Editing a minibinder against a bacterial dehydratase

The target is 3-hydroxyacyl-[acyl-carrier-protein] dehydratase from Bacillota.

Target sequence: MMQREEILSVLSHRYPFLFVDKIKEICYMESVIGYKNVTGNEPWVIGHFPEKAIFPGVLLIETAAQICGFIFYDQQKKNVLSNSYLSNVKNFKFLKLIRPGDQLEVRGQFITKAFNFADIKCEVYVDQQKVAEGSLRYYFENIPNEQEVNQ

Starting minibinder, the first reference: SIIYYLMNLLLPVLQGKGSIDIDFYPDGSVTLIIRTEKGTRREDFKDKESAMKFLIEISKKLN

Predicted starting complex, target first:
Amino acid sequence: MMQREEILSVLSHRYPFLFVDKIKEICYMESVIGYKNVTGNEPWVIGHFPEKAIFPGVLLIETAAQICGFIFYDQQKKNVLSNSYLSNVKNFKFLKLIRPGDQLEVRGQFITKAFNFADIKCEVYVDQQKVAEGSLRYYFENIPNEQEVNQ
Amino acid sequence: SIIYYLMNLLLPVLQGKGSIDIDFYPDGSVTLIIRTEKGTRREDFKDKESAMKFLIEISKKLN
């Protein structure tokens, strides 16, 4: 489990666009599980009346991308993820509405990596029910874990 | 309006009958691709913020 200070050292995102509350576990280049608590006190709620607010799907995708990106975090090296970018969202489906009070459990699973691109399968759960799923492709400005072959 | 048109495209996806792709380009532009039983639609935005604002506004109207 990652502490808040480590999450902030790994991601460059800050309020109001930091959507990672907790990282439960990381299996480097394999899988990740993380959480976002959806509350009624967040900036996106402005313009919704509180009892009718629905968490926007685009913010769900961003939440999933920030959490799933931790697959590329090596706890031994303590690298950063600021040189990685979401380049594509593929076949993303919204299966159930998300409301304030829900805790999102985002589960990322590594698919493949080639050159500067990597693909992750993403599933999102609330109360053990799948609420969304899709695939995420990341682009890296520098190749992660690339060795020193140019020396 | 354009919003009603796009809501009709998004309703099947929000009901589990379709999917969304998003492509982020180096110049900062964004393409949204919506797939439903009725077909595939492409919406282009000059930046991520414009795309996000659009999707947030559609989400509000689906309340």

All structures and binding effects here are computed rather than measured.

Problem. Which label fits the predicted effect of G16M/K48Q: beneficial, detrimental or neutral?

Solution. Detrimental, so the reference stays. The binder's loop residue Gly16 grazes target Phe94 and Leu95, while Lys48 in its second helix forms a salt bridge with target Glu62. The candidate has no reliable modelled placement. Glutamine removes a charge and methionine may restrict the loop, but their effects cannot be separated.

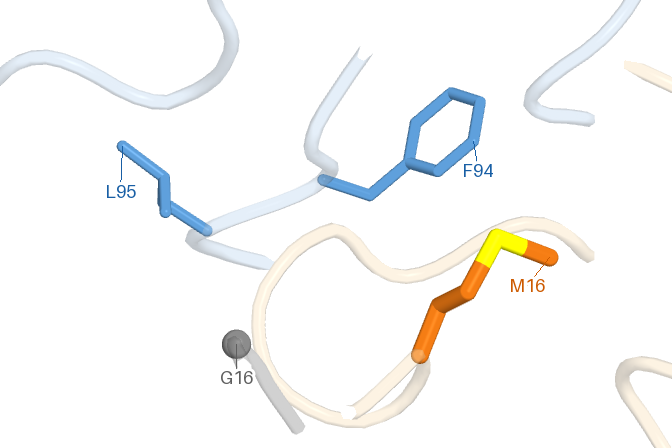
G16M is overlaid on the reference pose near target Phe94 and Leu95, with the old side chain gray, the new one orange and target residues blue. The close-ups each come from a single predicted structure, whose polar contacts are dashed; the discussion ignores those that don't recur across predictions.

Problem. Is D21T/F24Y a good idea or a bad idea for binding?

Solution. A bad idea; predicted binding drops, and both edits are discarded. On the binder's first strand, Asp21 rests against target Lys90 and hydrogen bonds to the backbone of target Asn91. Binder Phe24 lies against target Leu86 and Ser87, pairing backbones with the latter. The candidate's position is uncertain, and either threonine's branching or tyrosine's added hydroxyl could be responsible.

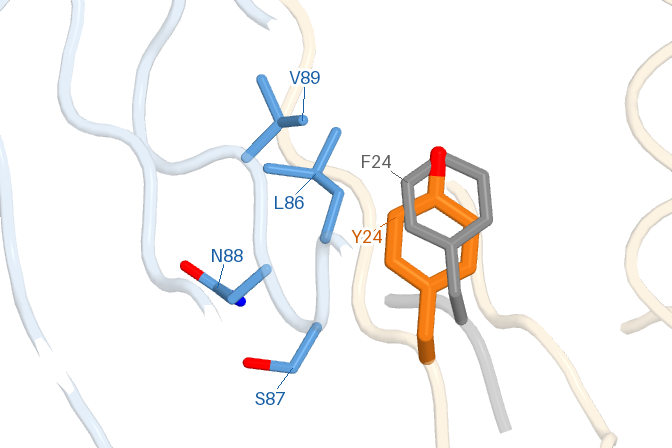
F24Y is shown with target Leu86, Ser87, Asn88 and Val89.

Problem. Is the G18A candidate predicted to bind the target more strongly?

Solution. No, it is predicted to bind more weakly, so glycine stays. Binder Gly18 sits in a loop and only brushes target Lys93, yet the alanine version cannot be placed reliably. So faint a contact explains little. Perhaps the loop needs a backbone shape that glycine adopts more easily.

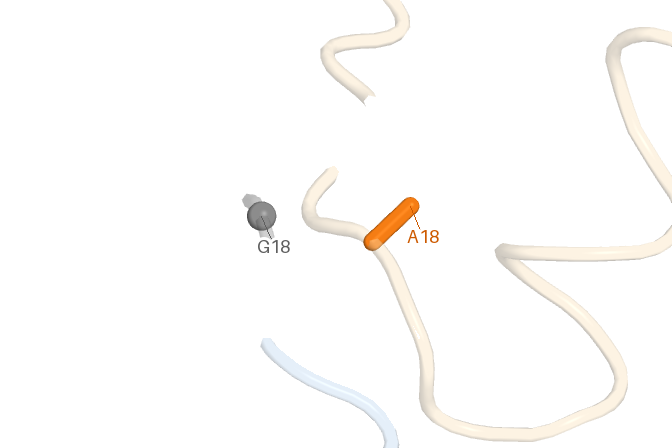
G18A is shown with no target residue near enough to draw.

Problem. Does I20L/N63Y favor binding or disfavor it?

Solution. Neither, the prediction suggests, and the reference is kept. On the binder's first strand, leucine preserves Ile20's backbone hydrogen bond with target Phe92 and its packing against Phe94. At the binder's tip, Asn63 hydrogen bonds to target His48 and the Lys52 backbone, and touches Ile54. Tyr63 gives up those bonds and lies against target His48, Phe49, Ile54 and Leu97, while binder Lys60 also reaches Phe49. The added packing may offset the lost polar contacts.

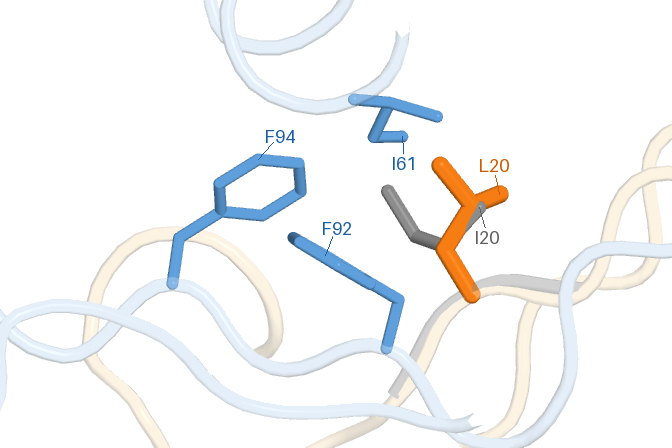
I20L is shown with target Ile61, Phe92 and Phe94.

Problem. Is D21E beneficial, detrimental or neutral?

Solution. Detrimental to predicted binding, so binder Asp21 stays. Glutamate keeps the charge and adds one methylene, yet no dependable bound arrangement emerges. The fit against target Lys90 and the Asn91 backbone probably depends on aspartate's geometry, since charge alone does not suffice.

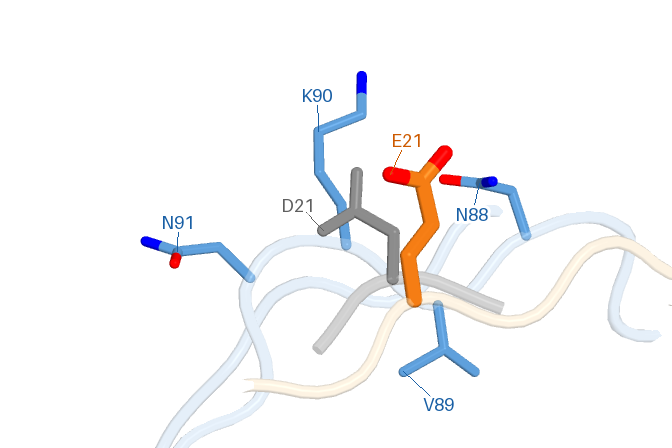
D21E is shown with target Asn88, Val89, Lys90 and Asn91.

Problem. What about I20P: good idea or bad?

Solution. Bad; predicted binding falls sharply, and the edit is dropped. Binder Ile20 pairs its backbone with target Phe92 and leans on Phe94, whereas the candidate finds no convincing position. Proline lacks an amide hydrogen and constrains the backbone, which likely disrupts the strand.

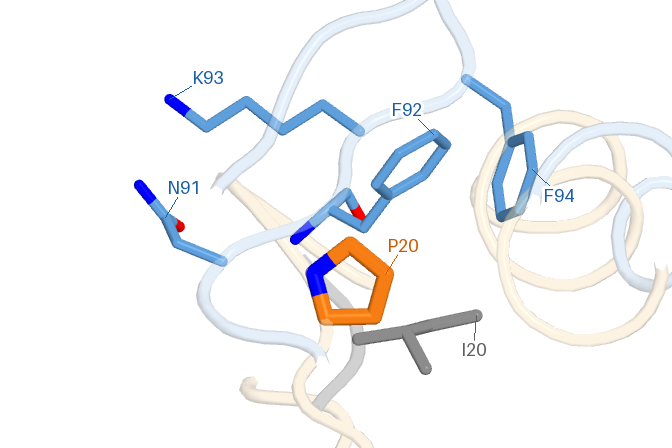
I20P is overlaid on the reference pose beside target Asn91, Phe92, Lys93 and Phe94.

Problem. Should we expect I22L/F24N to bind more strongly?

Solution. No, it is predicted to bind far more weakly, and the reference stands. Binder Ile22 meets target Val89 through both packing and a backbone hydrogen bond, and binder Phe24 continues the pairing at target Ser87. How the candidate would sit is unclear. Leucine suits strands less well than isoleucine, and asparagine removes an aromatic surface, so either could loosen this stretch.

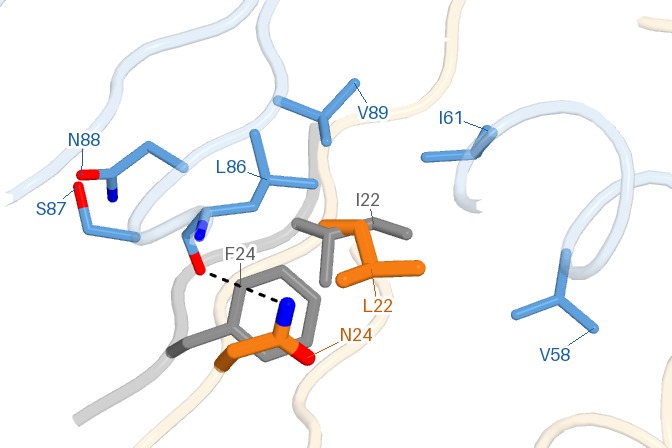
I22L/F24N is shown with target Val58, Ile61 and Leu86 through Val89.

Problem. Does S59E favor or disfavor binding?

Solution. It favors predicted binding, and this candidate becomes the reference. Ser59, in the binder's second helix, rests against target Pro56. Glutamate keeps that contact and adds a hydrogen bond to the backbone of target Gly57. Exposed amides at the start of a helix suit a carboxylate, and the longer side chain plausibly supplies the reach.

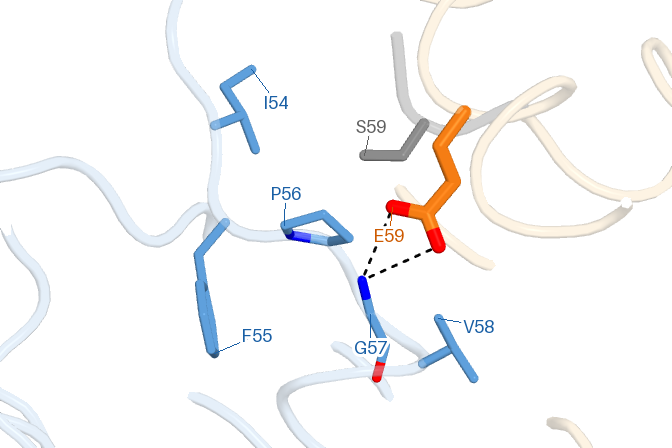
S59E is shown with target Ile54, Phe55, Pro56, Gly57 and Val58.

Problem. How would you label L14W/S19H: beneficial, detrimental or neutral?

Solution. Detrimental in the prediction, so neither edit is kept. In the binder's first helix, Trp14 meets target Phe94 as leucine does. On its first strand, His19 retains serine's hydrogen bond to target Asn91 and its packing against Asn91 and Lys93. Binder Glu59 and Asn63 even gain contacts with target His48 and Phe49, respectively. The contacts do not explain the decline.

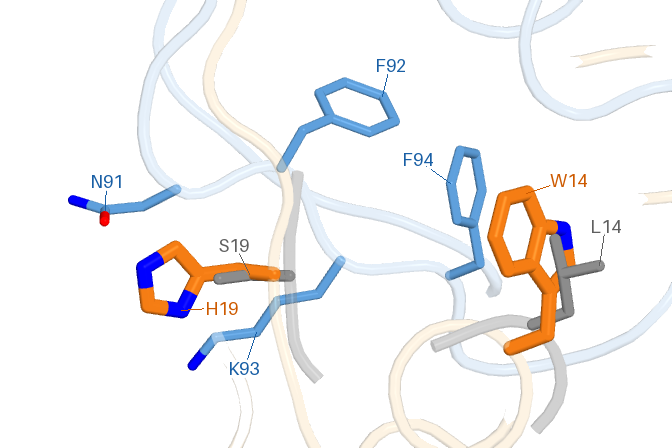
L14W/S19H is shown with target Asn91, Phe92, Lys93 and Phe94.

Problem. Is I56L/K60R a good or a bad idea?

Solution. A good idea; predicted affinity rises, and both edits enter the reference. In the binder's second helix, Ile56 touches target Val58, whereas Leu56 spans Pro56, Val58 and Leu59. Binder Arg60 lies against target His48 as lysine does, and binder Asn63 now packs there too. Leucine's shape may suit the hydrophobic patch better, though its contribution is not isolated.

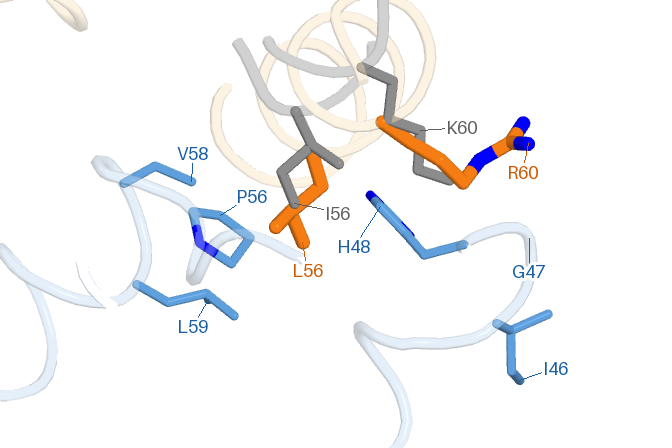
I56L/K60R is shown with target Ile46, Gly47, His48, Pro56, Val58 and Leu59.

Problem. Is I20R/M52Y predicted to bind more tightly?

Solution. No, its computed binding is much weaker, and it is set aside. Binder Ile20 packs against target Phe94, while Met52 in the binder's second helix only skims target Phe17, Val58 and Leu59. No trustworthy complex emerges after the edits. A charge at a hydrophobic contact is a plausible cause, but the bulky tyrosine may also interfere.

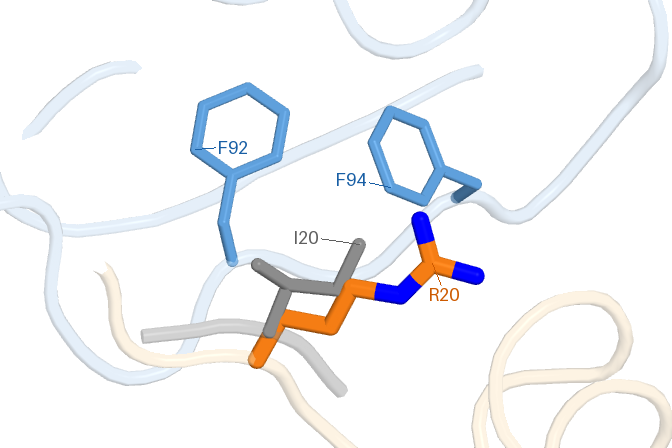
I20R is shown with target Phe92 and Phe94.

Problem. Does K48V/L55Q work for binding or against it?

Solution. Strongly against predicted binding, so the reference holds. Valine at binder position 48 loses the salt bridge to target Glu62 and makes no lasting contact in its place. Further along that helix, Gln55 still touches target Val58, but offers a polar amide where leucine offers hydrocarbon. Binder Ile20 also loses its packing against target Phe94. Both edits may contribute.

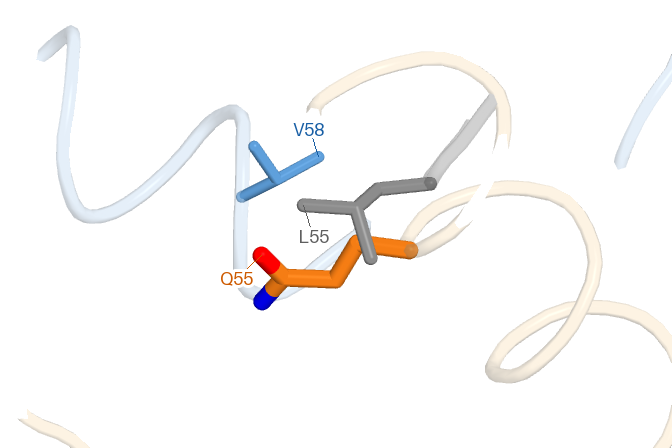
L55Q is shown with target Val58.

Problem. Beneficial, detrimental or neutral: which describes S19E/D23N?

Solution. Detrimental to modelled binding, and both strand edits are discarded. Binder Glu19 keeps serine's contacts with target Asn91 and Lys93 and adds a salt bridge to Lys93. Binder Asn23 hydrogen bonds to target Asn88, just as aspartate does. These contacts leave the loss unexplained, a reminder that a new salt bridge guarantees nothing.

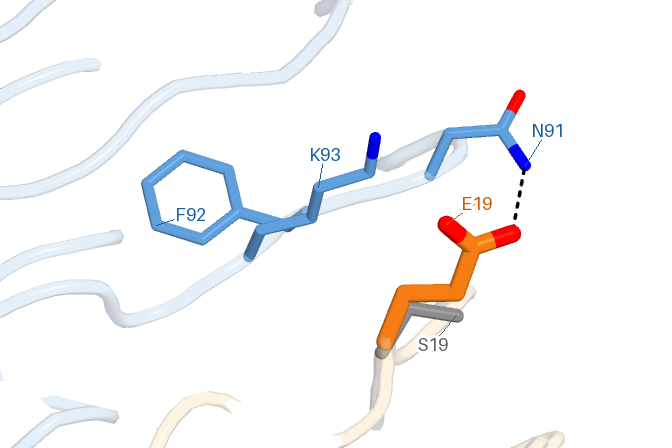
S19E is shown with target Asn91, Phe92 and Lys93.

Problem. And L56I/N63Y: good idea or bad?

Solution. Bad; expected binding drops, and the reference is unchanged. Binder Ile56 retains target Val58 but loses leucine's reach to Pro56 and Leu59. Binder Tyr63 meets target Phe49 in place of His48. Elsewhere, binder Arg60 leaves His48 and binder Glu59 loses a hydrogen bond that it makes to the Val58 backbone in the reference. New packing by binder Met52 on Val58 and Glu59 on His48 apparently fails to compensate. This fits a preference for Leu56, without proving it.

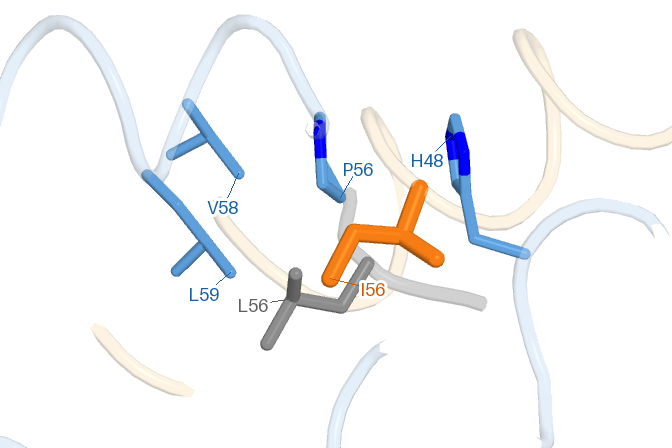
L56I is shown with target His48, Pro56, Val58 and Leu59.

Problem. Is the K61R/N63Q candidate expected to bind more strongly?

Solution. Yes, its predicted binding is stronger, and it becomes the reference. At the binder's tip, Asn63 merely rests against target His48. Gln63 hydrogen bonds to His48 and to the backbone of target Ile54, and packs against both. Position 61, in the binder's second helix, makes no persistent target contact as lysine or arginine. Glutamine's extra reach is a plausible explanation, although an indirect effect of Arg61 cannot be excluded.

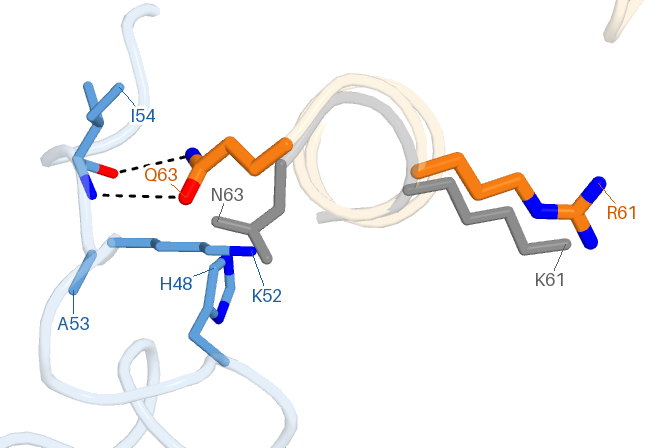
K61R/N63Q is shown with target His48, Lys52, Ala53 and Ile54.

Problem. Does E49A/L55Q favor binding or disfavor it?

Solution. It disfavors predicted binding and is not carried forward. In the binder's second helix, neither glutamate nor alanine at 49 engages the target consistently. Gln55 keeps leucine's contact with target Val58, which binder Met52 now joins. Both candidates carrying L55Q fare worse, suggesting that Val58 prefers a nonpolar partner, though each carries another edit too.

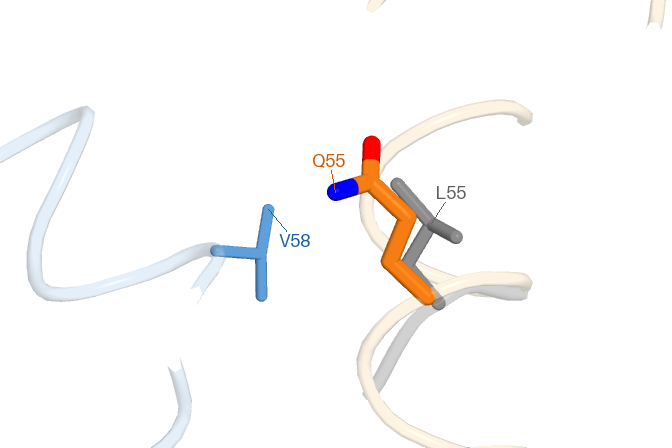
L55Q is shown beside target Val58.

Problem. Which label suits D21Q/I22A: beneficial, detrimental or neutral?

Solution. Severely detrimental to predicted binding, so the reference stays. Binder Gln21 loses aspartate's contacts with target Lys90 and Asn91 and only grazes Val89. Binder Ala22 keeps the backbone bond and packing with Val89 but no longer reaches target Ile61. Binder Met52 gains contact with target Val58. Backbone pairing seems insufficient when the strand's side chains lose their hold.

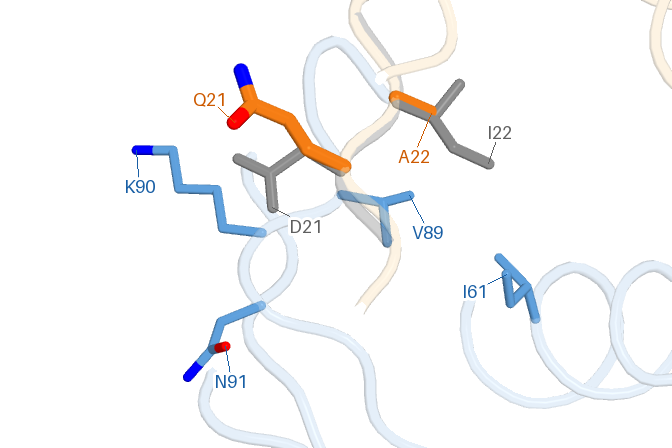
D21Q/I22A is shown with target Ile61, Val89, Lys90 and Asn91.

The best design carries I56L/S59E/K60R/K61R/N63Q. It is predicted to bind far better than the start, with a confidently modelled interface.

Final sequence: SIIYYLMNLLLPVLQGKGSIDIDFYPDGSVTLIIRTEKGTRREDFKDKESAMKFLLEIERRLQ

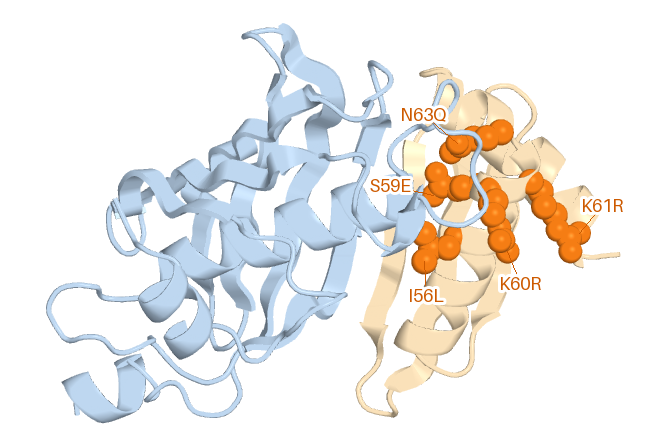
The final complex shows the target in pale blue and the binder in pale orange, with side chains changed from the start as orange spheres.

The predictions favor a binder strand that pairs with the target from Ser87 to Phe92. On the binder, this calls for isoleucine or leucine at 20 against target Phe94, aspartate at 21, and apparently Ile22 and Phe24 for hydrophobic packing. They also support keeping binder Gly18 and, less certainly, Leu14, Gly16, Ser19 and Asp23.

Along the binder's second helix, they favor a positive Lys48 opposite target Glu62, leucines at 55 and 56 around target Val58, and Glu59 reaching the backbone of target Gly57 and Val58. Binder Arg60 and Gln63 provide long polar side chains beside target His48. Of these preferences, only Glu59 rests on an isolated edit.

The predictions argue against proline at binder position 20, alanine at 18 and a longer acid at 21. More tentatively, they discourage shrinking Ile22, removing the charge at 48, or putting polar or charged side chains at the hydrophobic positions 20, 24 and 55.